Client: How can a nanobody grip a helical surface where oily and aromatic side chains lie among charged ones? My target is ClpS, the bacterial adapter protein of the ATP-dependent Clp protease.

Target sequence: MSIKDLTIEKTKTRLKEPKKYKVVMYNDDFTPMDFVVYILVNIFRKKHDDATNIMMKVHKEGSAVVGTYSYDIAVTKVEKANFLAKEEGFPFKIKVQEA

Starting nanobody: QVQLQESGGGLVAAGGSLRLSCAASGNLFDFSKMGWYRQAPGKERELVASITVFGSTYYADSVKGRFTISRDNAKNTVYLAMASLKPEDTAVYYCAAVIDLDVSVSDILPGDVDYWGQGTQVTVSS

Computed backbone of the complex, before any changes:
């Protein structure tokens, strides 16, 4: 599956200002904490301290919001994260939700 | 900037073993997918093995079970342990680094490689 196949069809009825979407990361028992921080820094562009705090919140609370983005950006970032997790074989969970 | 320096090549009898090393300088090794390519005389450069940032590996069918790629991020070094060597393994072996996170380790084409080493000769005598 290519990035082009994931192009989002846009509708003419979109609001004047783009709707925002949140990206939510979920805890699991197998994904290494170092991988989580790596994703947050390199895909979601978090400073290392912020990435560590998000990672700890995911671990402690079961999930955390990583950030808020337009739909296309949120989907692209989530797909990159899922690709890297699949390549490493981690059961990593991260999803786009309406804000 | 990344500079790659291979070592460990040489002449070895068929059935023998060698371990290649590739030392990386610069600040991007921890973020790079790494690979080993080889080029025999008159042939195209081909991917032999590759490794993700977190250690998952890919091997060409011709070397599976005989070669092992590994990385030591503390030493900024990637290794290729070669066992049960065959005359067909004779080639110049090149270390490669790929910065682009979207490139799959199983599909790294030569054009996807951001940095190449200078190469080290491996010669397997029959």
């Amino acid at each position: 599956m290519s990035i082009k196949d994931l192009t989002i069809e846009k509708t003419k009825t979109r609001l004047k200002e783009p709707k925002k979407y949140k990206v939510v990361m979920y805890n699991d028992d197998f994904t290494p904490m170092d991988f989580v921080v790596y994703i947050l820094v390199n895909i979601f562009r978090k400073k290392h301290d912020d990435a560590t705090n998000i990672m700890m919140k995911v671990h402690k609370e079961g999930s955390a919001v990583v950030g808020t983005y337009s739909y296309d950006i949120a989907v692209t970032k989530v797909e990159k994260a899922n690709f890297l997790a699949k390549e490493e074989g981690f059961p990593f969970k991260i999803k786009v939700q309406e804000a | 900037q990344v500079q790659l320096q291979e070592s460990g090549g040489g002449l070895v009898a068929a059935g023998g073993s060698l371990r290649l090393s590739c030392a990386a300088s610069g600040n991007l090794f921890d973020f790079s997918k790494m690979g080993w390519y080889r080029q025999a005389p008159g042939k195209e450069r081909e991917l032999v093995a590759s490794i993700t940032v977190f250690g998952s590996t890919y091997y060409a069918d011709s070397v599976k079970g005989r070669f092992t790629i590994s990385r030591d991020n503390a030493k900024n070094t990637v290794y290729l342990a070669m066992a049960s060597l065959k005359p067909e393994d004779t080639a110049v072996y090149y270390c490669a680094a790929v910065i682009d996170l979207d490139v799959s380790v199983s599909d790294i084409l030569p054009g996807d490689v951001d940095y190449w080493g200078q190469g080290t000769q491996v010669t397997v005598s029959s």

Consultant: It has to cover the nonpolar patches without burying charges that lack partners. The structures and outcomes here are all computed, with each design judged at its predicted interface, and nothing is measured. Numbering is sequential along each chain, with no antibody scheme. Each design is compared with the parent, the best design so far.

Client: What does D30->N do in the nanobody's CDR1?

Consultant: The starting nanobody has no reliable pose, so none of its residues, D30 included, has known contacts. Predicted binding is essentially unchanged. Removing this charge leaves the pose unsettled.

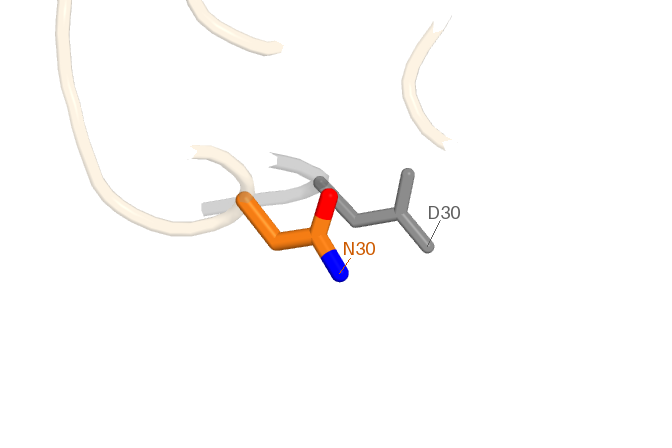
D30->N, with no target residue near enough to draw; close-ups show old side chains in gray, new ones in orange and target residues in blue. These views use one predicted model apiece and draw its polar contacts as dashes; a bond that most other predictions lack is treated as absent in the text.

Client: And F54->I, in CDR2?

Consultant: The partners of F54 are unknown, and the mutation is expected to hurt. No clear pose emerges, though a branched chain may be a poor substitute for a broad aromatic ring.

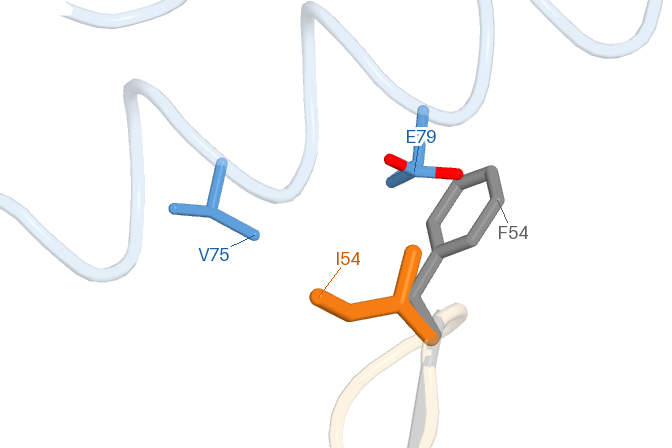
F54->I near target V75 and E79, with the old binder overlaid on the new pose.

Client: What about T52->N in the same loop?

Consultant: T52 has no assigned contacts either. Predicted affinity falls when an amide replaces its hydroxyl and methyl groups, and there is no trustworthy interface to show why.

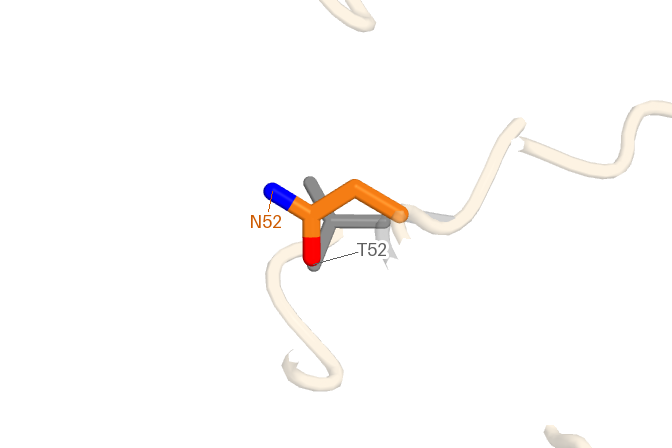
T52->N, with the old binder overlaid on the new pose and no target residue in range.

Client: Does K33->R in CDR1 matter?

Consultant: K33 has no established partner, and predicted binding stays about level. R33 forms a salt bridge with target E87, but that alone does not displace the parent.

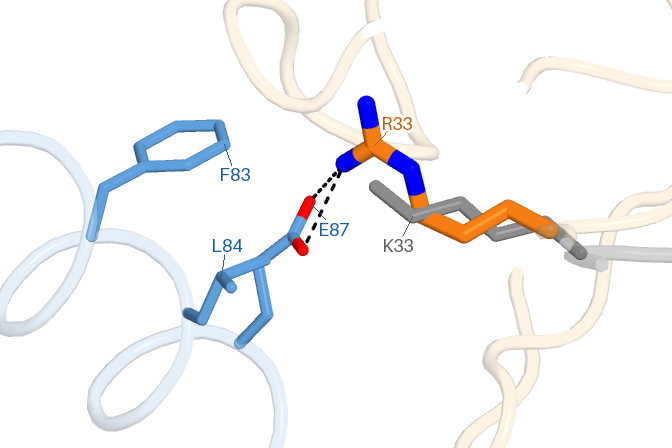
K33->R beside target F83, L84 and E87.

Client: Suppose arginine goes into CDR3, as S104->R?

Consultant: What the serine touches is uncertain. This design is predicted to bind worse, and its placement is too doubtful to blame either size or charge.

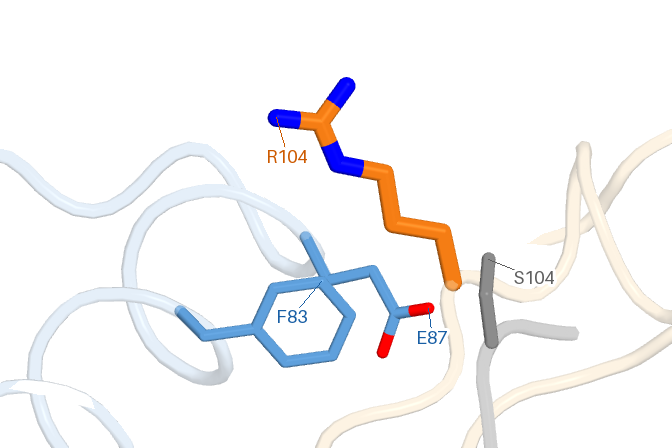
S104->R with target F83 and E87.

Client: How does T52->V fare?

Consultant: With the threonine still unplaced, predicted binding is reduced. The pose remains unresolved, but valine has nearly the same shape, which suggests that the hydroxyl matters.

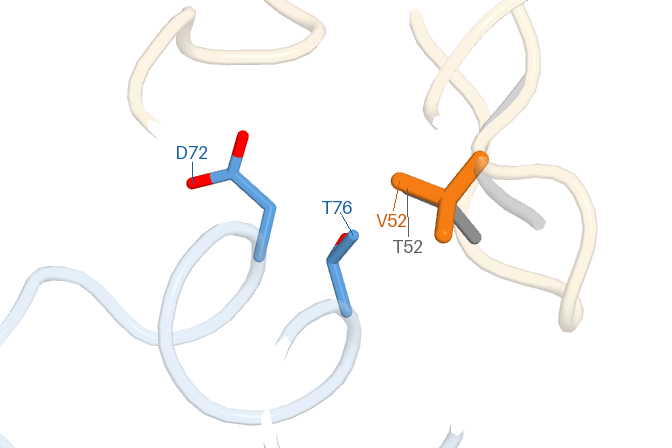
T52->V near target D72 and T76, with the old binder overlaid on the new pose.

Client: And the reverse exchange in CDR3, V103->T?

Consultant: V103 has no known contacts. Predicted binding is weaker with threonine. This position may prefer a nonpolar group, although no dependable pose supports that idea.

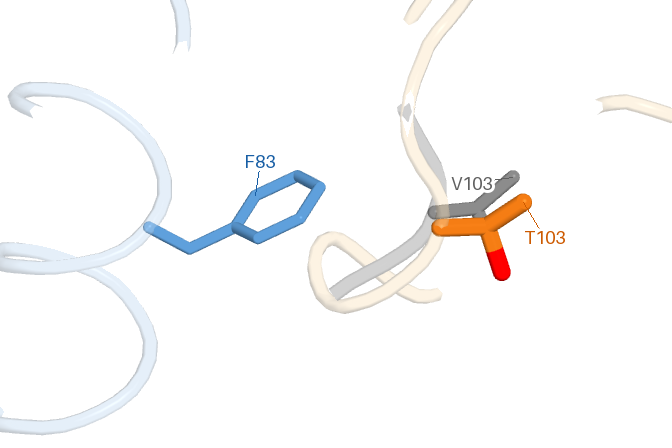
V103->T near target F83, with the old binder overlaid on the new pose.

Client: What happens with K33->N?

Consultant: The lysine's partners are still undefined, and predicted affinity drops. Asparagine yields no firm pose, and it plausibly lacks the reach and positive charge that lysine and arginine share.

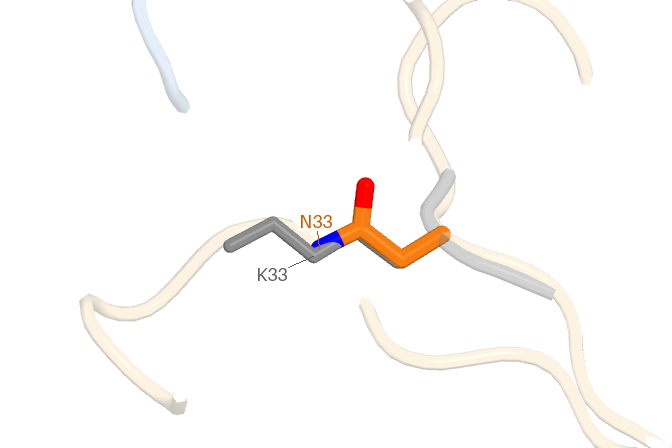
K33->N, with the old binder overlaid on the new pose and no target residue nearby.

Client: What if position 54 takes a different ring, F54->H?

Consultant: Again there are no contacts to start from. Histidine is expected to hurt, and the pose stays uncertain. Together with isoleucine, it hints that the position needs a ring that is both large and nonpolar.

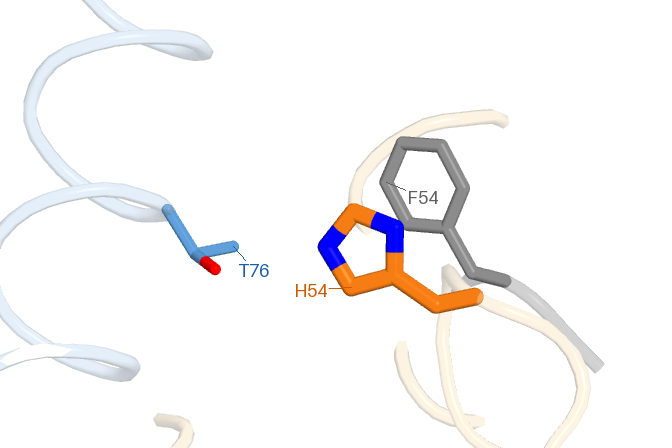
F54->H near target T76, with the old binder overlaid on the new pose.

Client: What does D102->E do in CDR3?

Consultant: D102 cannot be placed against the target. Predicted binding is much the same. The longer glutamate rests against target K80, but the parent stays as it is.

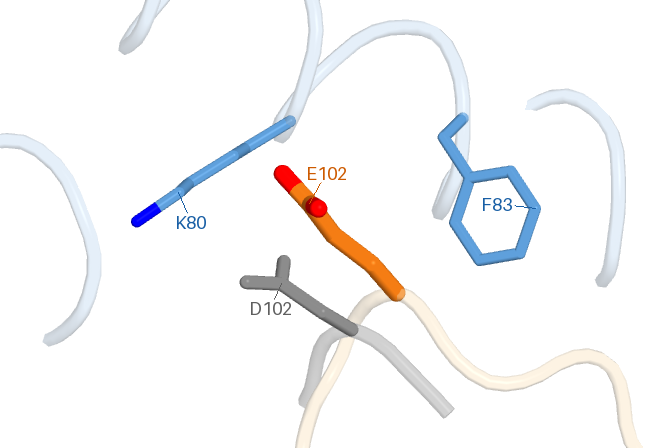
D102->E beside target K80 and F83.

Client: And D102->M?

Consultant: It replaces the same unplaced aspartate, and predicted affinity rises sharply. M102 nestles against target K80, F83 and L84. The lysine's hydrocarbon stem, the ring and the leucine probably form an oily patch that suits flexible, uncharged methionine better than either acid. This design becomes the parent.

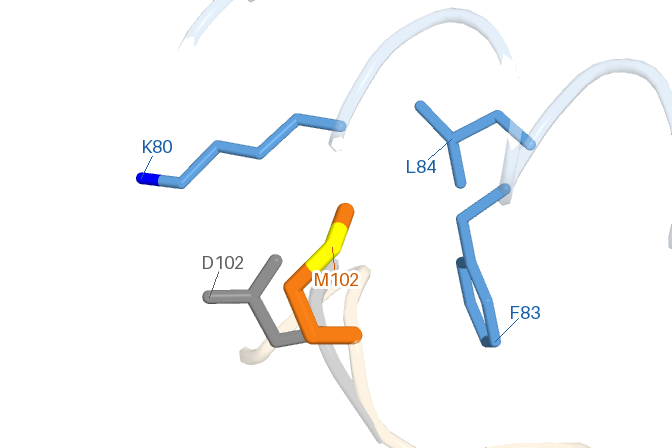
D102->M with target K80, F83 and L84.

Client: With M102 in place, what about S32->N in CDR1?

Consultant: S32 makes no lasting contact with the target. Predicted binding is improved. N32 hydrogen-bonds to target Y38, perhaps because its amide reaches farther than serine's hydroxyl. Other contacts shift too: the nanobody's L101 moves from target Y38 to I43, its M102 leaves L84, and its F54 loses a backbone hydrogen bond to E88. The new bond may therefore be only part of the reason. N32 is carried forward.

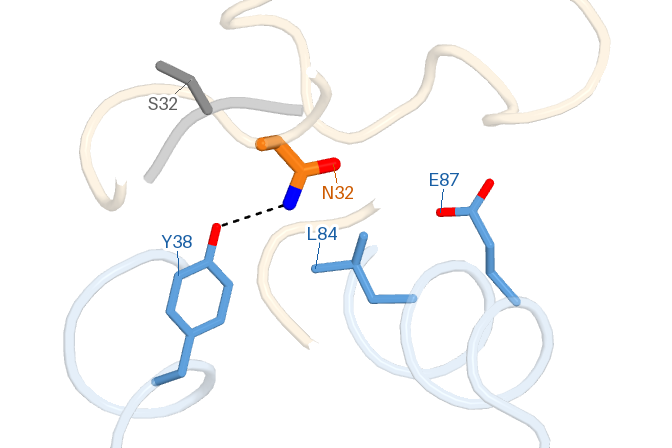
S32->N with target Y38, L84 and E87.

Client: How does K33->R behave in this parent?

Consultant: Here K33 forms a salt bridge with target E87. Predicted binding is far weaker with arginine. R33 keeps the bridge, and the nanobody's S104 even gains a hydrogen bond to E87, so the contacts do not explain the loss. A mutation that is neutral in one background can be costly in another. Lysine stays.

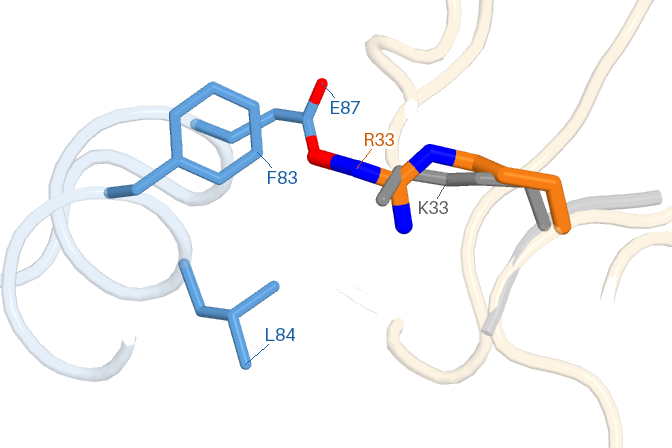
K33->R in the parent carrying N32 and M102, beside target F83, L84 and E87.

Client: What about T52->Y?

Consultant: T52 now lies against target E87 and E88 and hydrogen-bonds to E88. The tyrosine design is predicted to bind much worse, and it no longer has a reliable pose. Given the asparagine and valine results, the likely requirement is a hydroxyl on a compact side chain, and tyrosine holds its hydroxyl too far out.

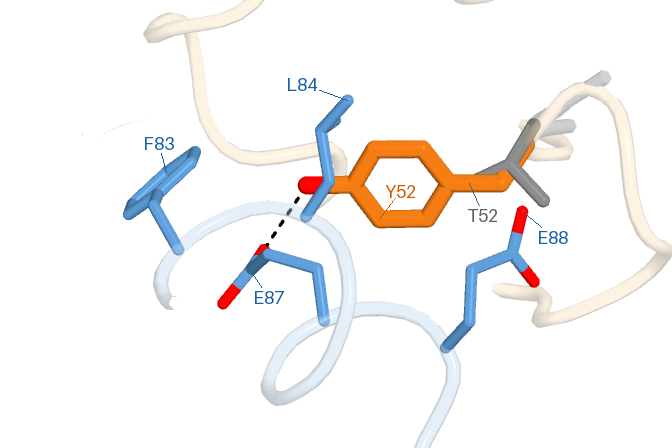
T52->Y with target F83, L84, E87 and E88.

Client: And F29->L in CDR1?

Consultant: F29 only grazes target Y38. Predicted binding hardly moves. L29 has no consistent contact, so this position seems peripheral, and the parent keeps phenylalanine.

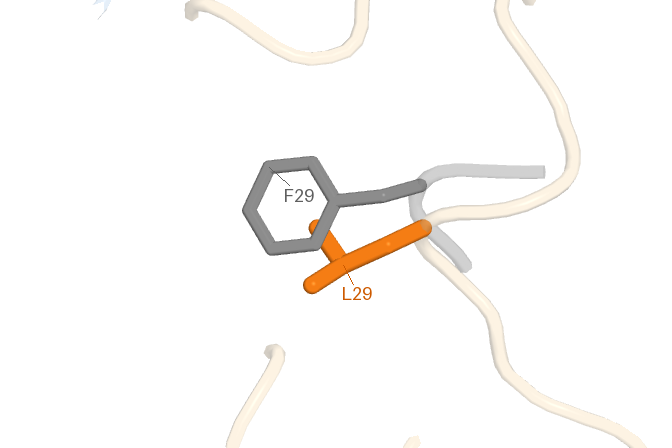
F29->L, with no target residue close enough to show.

Client: What does V53->R do in CDR2?

Consultant: V53 sits against target Y38. The mutation is expected to help. R53 also lies against Y38, and its long stem and flat, charged tip may suit the aromatic ring better than valine does. Meanwhile the nanobody's D30 gains packing and a backbone hydrogen bond with Y38, while its N32 loses the side-chain bond there. This design is the new parent.

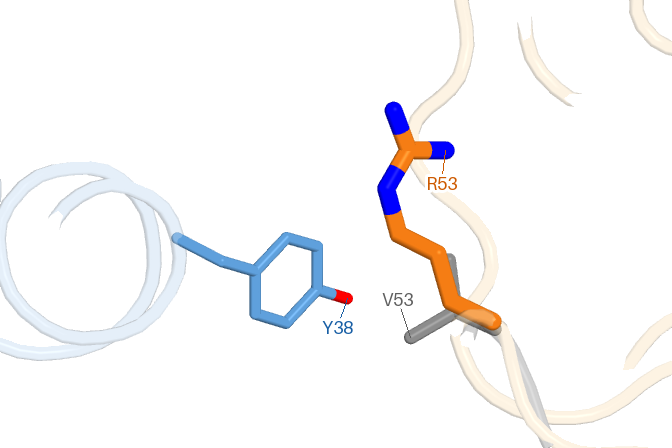
V53->R beside target Y38.

Client: And G55->D in that loop?

Consultant: G55 just brushes target E88. Predicted affinity falls. D55 makes equally little contact, and the nanobody's D30 loses both its interactions with Y38. An acid near E88 may be repelled, or the loop may need glycine's flexibility. G55 is retained.

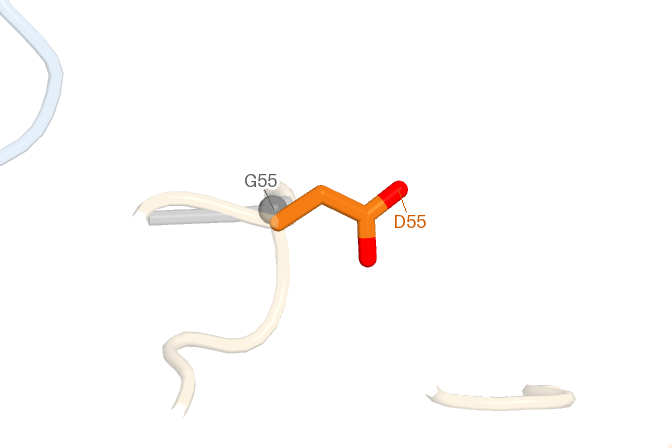
G55->D, with no target residue within drawing range.

Client: Which design comes out best overall?

Consultant: The one combining D102->M, S32->N and V53->R. It has a confidently modelled interface and is predicted to bind far better than the starting nanobody.

Final nanobody: QVQLQESGGGLVAAGGSLRLSCAASGNLFDFNKMGWYRQAPGKERELVASITRFGSTYYADSVKGRFTISRDNAKNTVYLAMASLKPEDTAVYYCAAVIDLMVSVSDILPGDVDYWGQGTQVTVSS

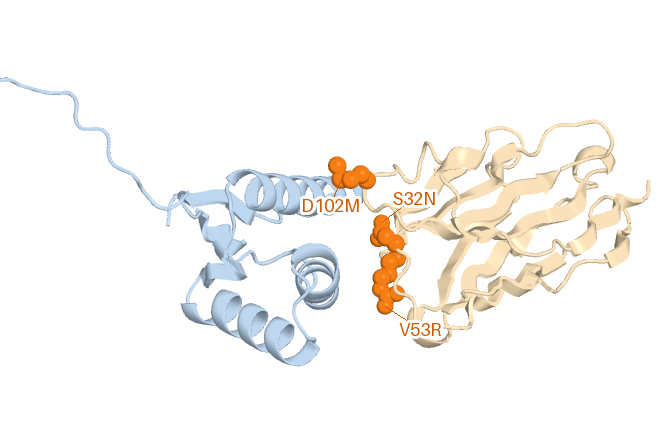
The whole final complex, with the target pale blue, the binder pale orange and the side chains that differ from the start as orange spheres.

Client: So what does this target want from a binder?

Consultant: The predictions favor matching three neighboring features. The first is an oily patch, best met by uncharged, nonpolar side chains: the nanobody's M102 covers target K80 and F83, and its L101 covers I43 and L84.

The second is target Y38, which takes backbone hydrogen bonds from the nanobody's D30 and N32 and packing from D30, R53 and F54. Asparagine is favored at 32, arginine at 53 and phenylalanine at 54, whose ring also reaches target D34, F35 and E88.

The third is the target's acidic pair, E87 and E88. The nanobody's K33 supplies a salt bridge to E87, the small hydroxyl residues T52 and S56 hydrogen-bond to E88, and the S56 side chain and V105 backbone add hydrogen bonds to E87.

The predictions argue against acids at binder positions 55 and 102, and against replacing K33, T52 or F54 with any of the residues tried. With less structural support, they also disfavor threonine at 103 and arginine at 104.